# Designing a minibinder for a Rhodospirillales acyl-CoA thioesterase

The target was an acyl-CoA thioesterase from Rhodospirillales.

Target sequence: MTDPRISEIDPLDAFRTPNAARFATATNIRYEDLDINGHVNHARYLAYIEECRLALRRHLNTSLKLSEDIGWVIGAITIRYHRSVLYPATVRVETRPIHIGRTSFTLGYGLYDGAHCAVTALSRSICLDRAQGNQPVPLPDALAQELRARMNADQYWVA

Starting binder sequence: MSESELVEKLLNFVLKNGYTITIEYIYDPDNDKYLIRVRIYEDDGSLLKEFDSREYDEILEFIS

All structures and binding outcomes described here were computed, and none was checked by experiment.

## The first helix and first strand

Candidate 1 changed the starting binder, the initial template, by replacing Asn12 with Glu in the first helix and Glu24 with Asp in the first strand. Asn12 had grazed target Asp35, Asn37 and His39, and Glu24 had grazed Ile77 and Thr78. Predicted binding was essentially unchanged. Glu12 hydrogen-bonded to target Asn37 and Asp24 to Thr78, but these bonds may only have repaid the cost of taking charged groups out of water.

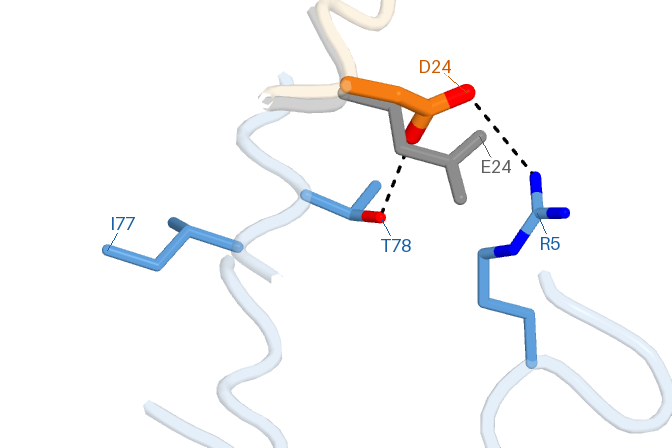
Binder Glu24 to Asp near target Ile77 and Thr78, with the old side chain gray, the new one orange and target residues blue. These views use one predicted model apiece and draw its polar contacts as dashes; the description keeps to bonds found in a majority of the models.

Candidate 2 combined Ser4 to Gln, Glu8 to Arg, Leu15 to Lys and Tyr25 to Asn. Ser4 had brushed target His42, while Glu8 had hydrogen-bonded to it and lain near Asp35. Leu15 had skimmed Tyr81, His82 and Ser84, and Tyr25 had rested on Leu46 and paired with the Ile77 backbone. The calculation showed no clear preference, so the template stayed. The binder shifted: Gln4 and Arg8 held no lasting contacts, Lys15 hydrogen-bonded to target His42 and Ser84, and Asn25 paired with Gly75. Gains and losses apparently balanced in the new position.

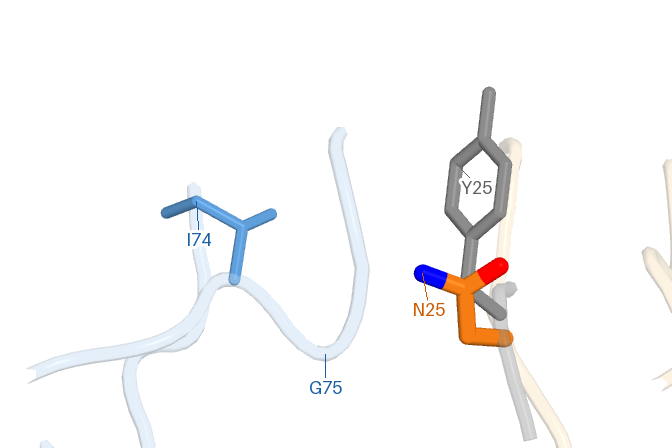
Binder Tyr25 to Asn near target Ile74 and Gly75, with the old binder superimposed on the new pose.

Candidate 3 changed only Ser4 to His, at the helix position that had brushed target His42. Predicted binding stayed about level, and the template was retained. The binder could not be placed reliably, leaving the histidine's contacts uncertain.

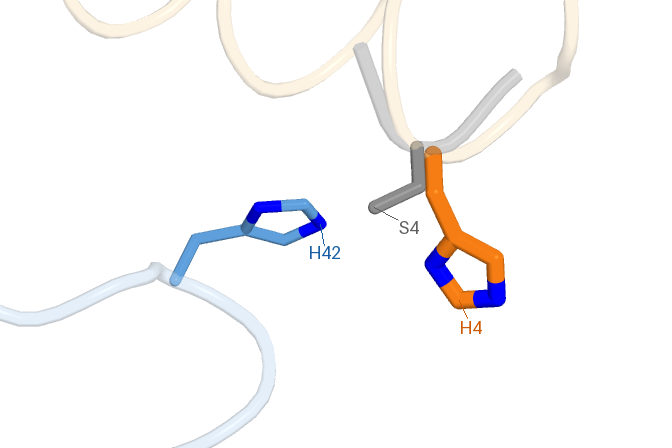
Binder Ser4 to His beside target His42.

In candidate 4, Thr22 to His replaced a strand residue that had hydrogen-bonded to target Arg80. This design was predicted to bind more weakly and was dropped. Its placement was also unreliable, so one can only suggest that the bulkier ring was a poorer partner for arginine than the hydroxyl had been.

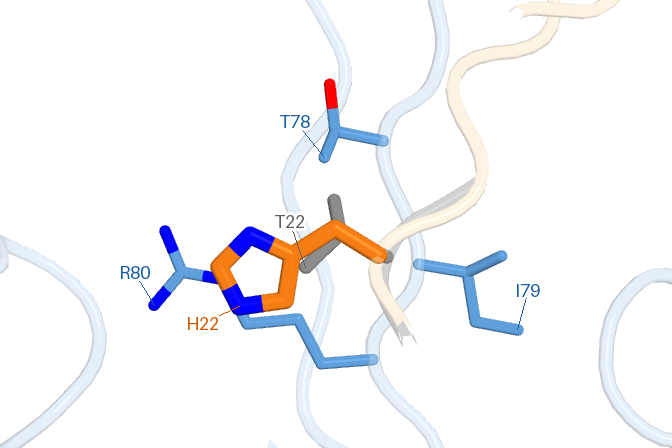
Binder Thr22 to His near target Thr78, Ile79 and Arg80.

Candidate 5 paired Glu8 to Gln with Ile26 to Thr. Glu8 had hydrogen-bonded to the side chain and backbone of target His42, with its negative charge close to that of Asp35. Ile26 had only grazed Gly75. Predicted binding improved, and this became the template. Gln8 kept the bond to the His42 backbone, hydrogen-bonded to Asp35 and nestled against Asp35, Asn41 and His42. Binder Ser4 and Asn12 gained hydrogen bonds to His42 and Asp35, respectively, while Thr26 remained peripheral. Exchanging a repelled carboxylate for an amide donor was the likely benefit, although the two replacements were not separated.

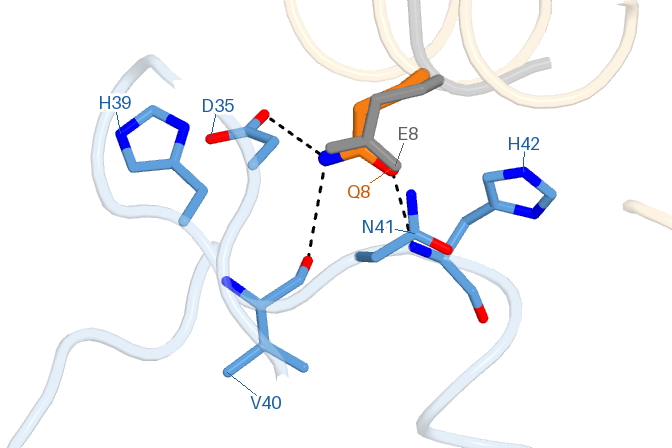
Binder Glu8 to Gln among target Asp35, His39, Val40, Asn41 and His42.

## Along the paired strands

Candidate 6 introduced Ile23 to Ala. The isoleucine had leaned against target Tyr81 while its backbone paired with Ile79. The calculation favored the replacement, which was carried forward. Ala23 kept the pairing but lost the Tyr81 contact. Binder Tyr25 now lay against His42, and Thr22 rested on Arg80 instead of hydrogen-bonding to it. A smaller side chain may have let its neighbors settle more closely onto the target.

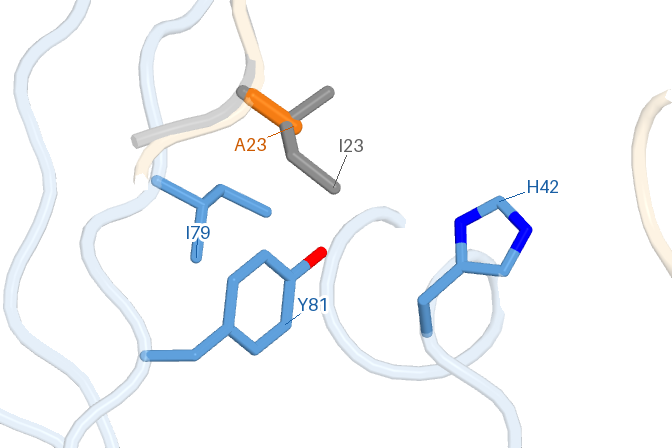
Binder Ile23 to Ala near target His42, Ile79 and Tyr81.

Candidate 7 reversed a charge with Glu24 to Arg, where the glutamate had made only glancing contact with target Ile77 and Thr78. It was predicted to bind more tightly and became the template. Arg24 merely skimmed Ala76, Ile77 and Thr78, so the contacts did not explain the gain.

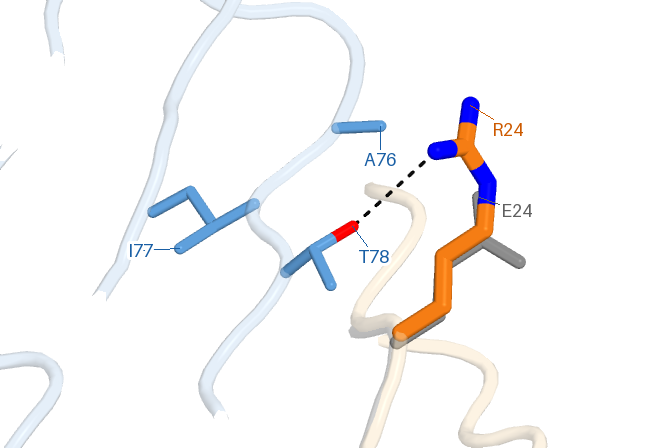
Binder Glu24 to Arg beside target Ala76, Ile77 and Thr78.

In candidate 8, Tyr27 to Phe removed the hydroxyl from a strand residue that had brushed target Gly75. Predicted binding was much the same, and the tyrosine stayed. Phe27 formed a backbone hydrogen bond with Gly75, which requires no particular ring. The hydroxyl seemed to matter little.

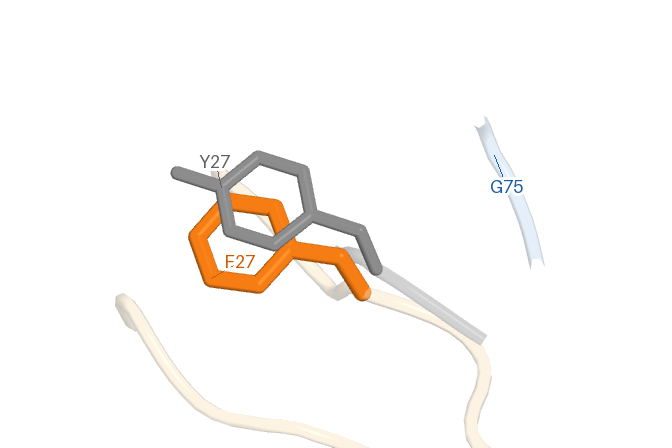
Binder Tyr27 to Phe beside target Gly75.

Candidate 9 replaced Tyr25 with His. In this template, the tyrosine had hydrogen-bonded to target His42 and Tyr81, pressed against His42, Leu46 and Ile79, and paired with the Ile77 backbone. Predicted binding fell sharply. His25 retained only the Leu46 contact and the pairing. Binder Ser4 also lost its bonds to His42, and Gln8 exchanged packing against that residue for a hydrogen bond. The shorter, more polar ring probably could not span the same surface. Asparagine had been tolerated here in candidate 2, but with other replacements and a shifted pose.

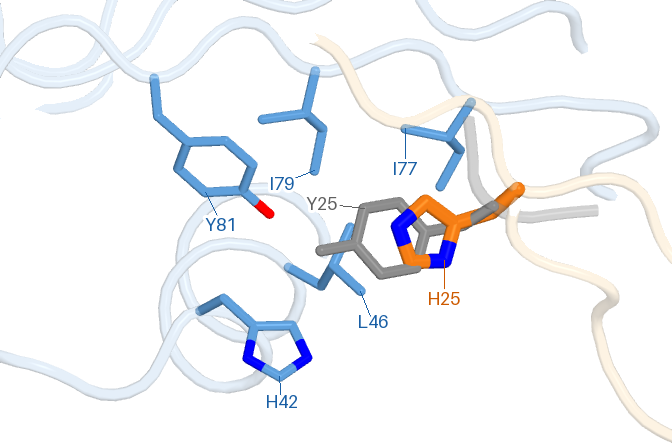
Binder Tyr25 to His among target His42, Leu46, Ile77, Ile79 and Tyr81.

## The helix face and neighboring positions

Candidate 10 combined Ser4 to Asp with Arg54 to Tyr. Ser4 had been hydrogen-bonded to target His42, whereas Arg54, in a loop, had no persistent target contact. The calculation strongly disfavored the pair and gave no dependable placement. Losing the serine's bonds may have mattered, though Gln and His had been tolerated before those bonds formed. An effect of Tyr54 on the binder's fold was also possible.

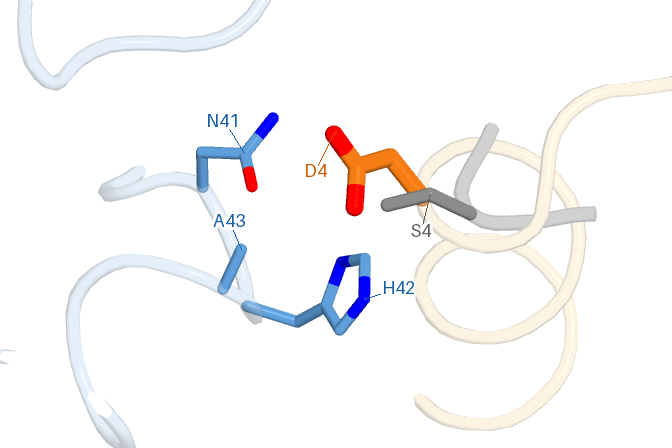
Binder Ser4 to Asp near target Asn41, His42 and Ala43.

Candidate 11 carried Val7 to Ile, Ile21 to Leu, Ala23 to Val and Tyr34 to Phe. Val7 had touched target His42, Ile21 had rested on Tyr81 and paired with its backbone, and Ala23 had paired with Ile79. Tyr34, in the second strand, had contacted Leu46. Predicted binding improved, and all four replacements entered the template. Ile7, Leu21 and Val23 kept their predecessors' contacts, while Phe34 met Ile74 instead. Binder Tyr27 settled onto Gly75, although Tyr25 lost its His42 contacts and Gln8 a bond to the Val40 backbone. A better overall nonpolar fit was plausible, but no single replacement could be credited.

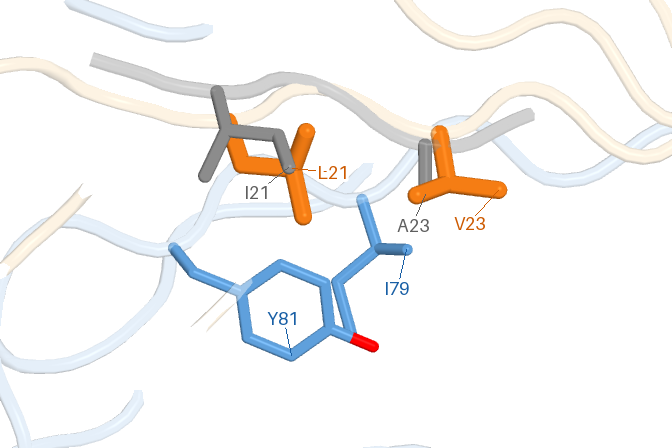
Binder Ile21 to Leu and Ala23 to Val beside target Ile79 and Tyr81.

Candidate 12 joined Leu15 to Phe with Thr26 to Ser. Leu15 had lain against target His82 and Arg83, and Thr26 had grazed Gly75 and Ala76. The design was predicted to bind more weakly and was set aside. Ser26 remained marginal, while Phe15 spread across Tyr81, His82, Arg83 and Ser84. Meanwhile binder Asn12 lost its bonds to Asp35 and His39, and Gln8 no longer packed against Asp35. The larger ring may have nudged the helix away from these polar partners.

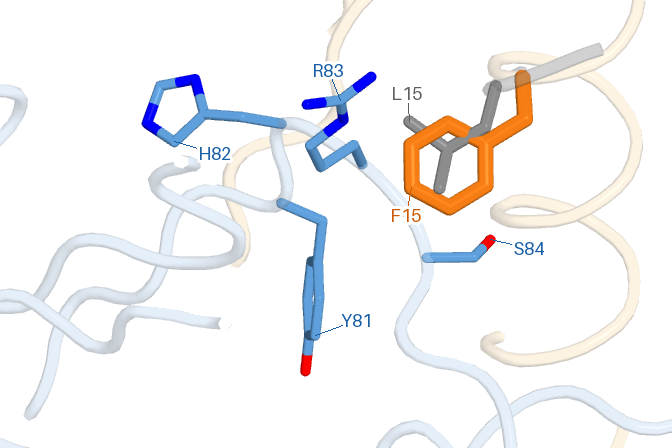
Binder Leu15 to Phe near target Tyr81, His82, Arg83 and Ser84.

Candidate 13 comprised Gln8 to Glu, Asn12 to Asp, Leu15 to Ile and Tyr27 to Ile. Both amides had hydrogen-bonded to target Asp35, with Gln8 also bonding to His42 and Asn12 to His39. Leu15 had contacted His82 and Arg83, and Tyr27 had covered Gly75 and paired with its backbone. Predicted binding was greatly reduced. Glu8 bonded to Asn41 and His42 but brought negative charge back beside Asp35. Asp12 only grazed Asn37, Ile15 only grazed Ser84, Ile27 kept just the pairing, and binder Phe34 lost Ile74. Carboxylates cannot normally donate hydrogen bonds to aspartate, which probably contributed alongside the lost packing. Glu12 had been tolerated in candidate 1, before Asn12 had such bonds to lose.

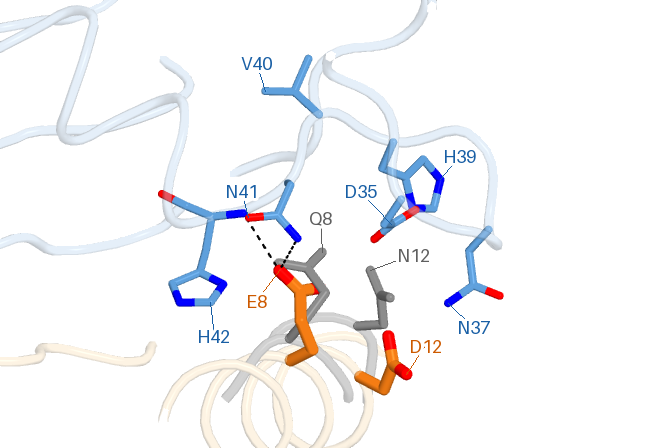
Binder Gln8 to Glu and Asn12 to Asp near target Asp35, Asn37, His39, Val40, Asn41 and His42.

## The first strand and outlying positions

Candidate 14 changed Thr22 to Glu. In the current template, the threonine had again been hydrogen-bonded to target Arg80. The calculation favored this design, making it the new template. Glu22 lay along Thr78 and Arg80 and formed a salt bridge with the arginine. Its reach and negative charge probably suited that partner better than either threonine or histidine.

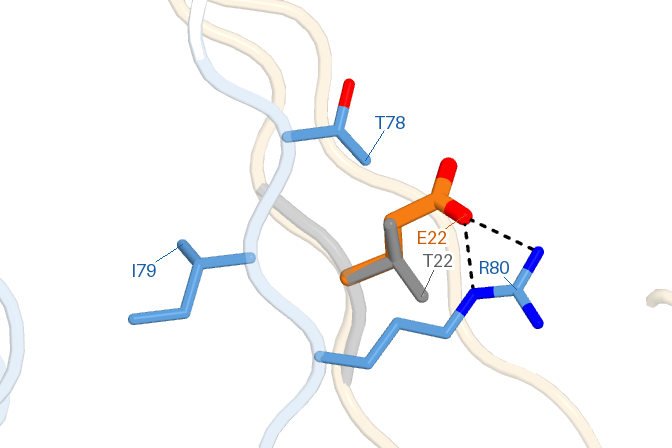
Binder Thr22 to Glu beside target Thr78, Ile79 and Arg80.

Candidate 15 introduced Asn31 to Leu at a loop position with no lasting target contact. Predicted binding hardly moved, and the template stood. Leu31 also stayed clear of the target, which probably accounted for the result. Elsewhere, binder Ser4 gained hydrogen bonds to His42 while Gln8 lost one.

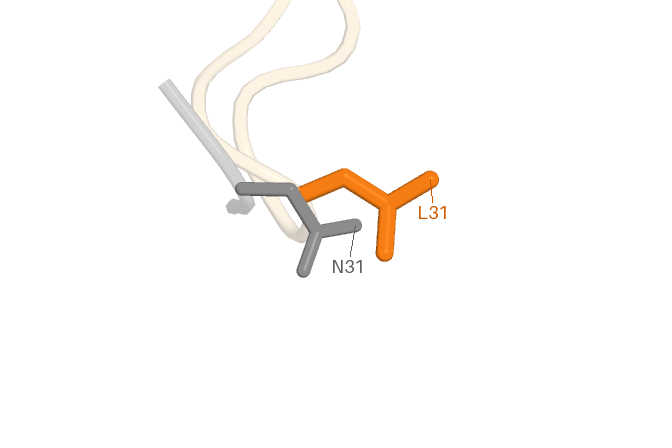
Binder Asn31 to Leu, with no target residue close enough to draw.

Candidate 16 enlarged Tyr27 to Trp, where the tyrosine had lain over target Gly75 and paired with its backbone. The calculation favored neither, so tyrosine was kept. Trp27 preserved both interactions, and binder Arg39 came near the like-charged target Arg5. Together with Phe27, this suggested that the choice of aromatic ring mattered little.

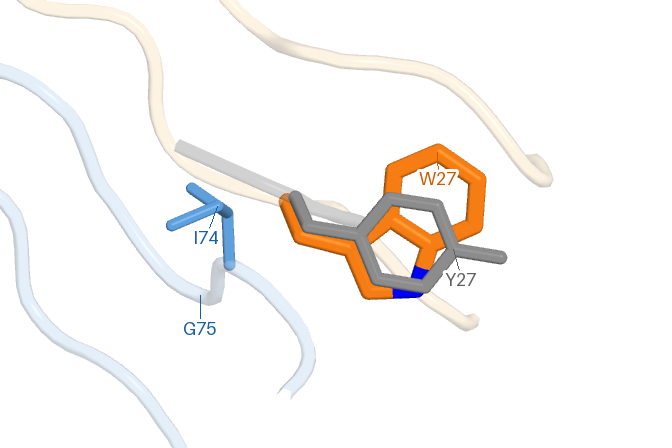
Binder Tyr27 to Trp near target Ile74 and Gly75.

Candidate 17 combined Pro29 to Asp in a loop with Phe62 to Tyr in the second helix. Neither original residue had maintained contact with the target. Predicted binding was effectively unchanged, and neither replacement was adopted. Both new residues also remained outside the interface, the likely reason for their lack of effect.

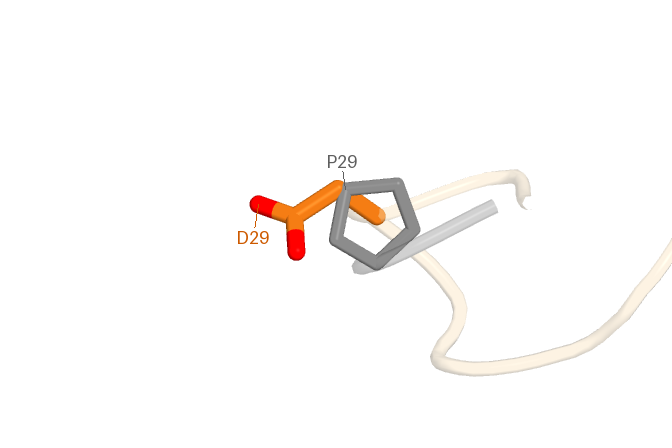
Binder Pro29 to Asp, with no target residue near enough to show.

## The resulting interface

Candidate 14 was the best design overall, predicted to bind much more tightly than the starting binder and with a confidently modelled interface. It differed from the start at Ile7, Gln8, Leu21, Glu22, Val23, Arg24, Thr26 and Phe34.

Final binder sequence: MSESELIQKLLNFVLKNGYTLEVRYTYDPDNDKFLIRVRIYEDDGSLLKEFDSREYDEILEFIS

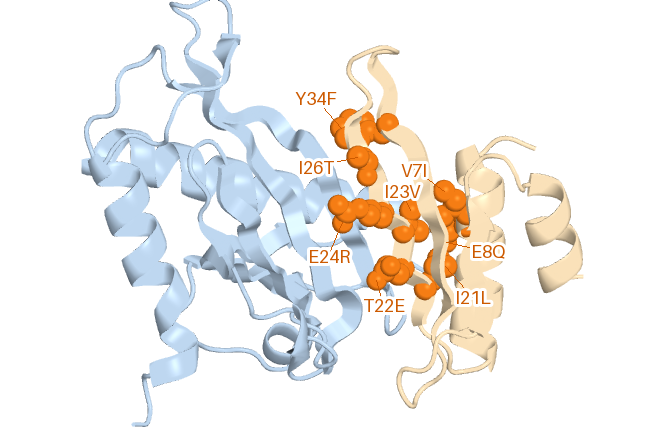
The final complex, with the target pale blue, the binder pale orange and side chains differing from the start shown as orange spheres.

The predictions favored a binder strand that paired through residues 21, 23, 25 and 27 with the backbone of target Tyr81, Ile79, Ile77 and Gly75. Its preferred side chains were a nonpolar residue at 21 against Tyr81, glutamate at 22 for Arg80, a compact residue at 23, and tyrosine at 25 against Leu46. Arginine was favored at 24 and hydrogen-bonded to Thr78 in the final model. Any of the aromatic rings tried served at 27, and Phe34 added contact with Ile74.

On the helix, the predictions favored neutral amides at 8 and 12 for target Asp35, His39 and His42. Nonpolar Ile7, Leu11 and Leu15 covered His42, Tyr81, His82 and Arg83. The calculations argued against histidine at 22 or 25 and, less certainly because other replacements accompanied them, against acidic residues near Asp35 or at position 4, and phenylalanine or isoleucine at 15.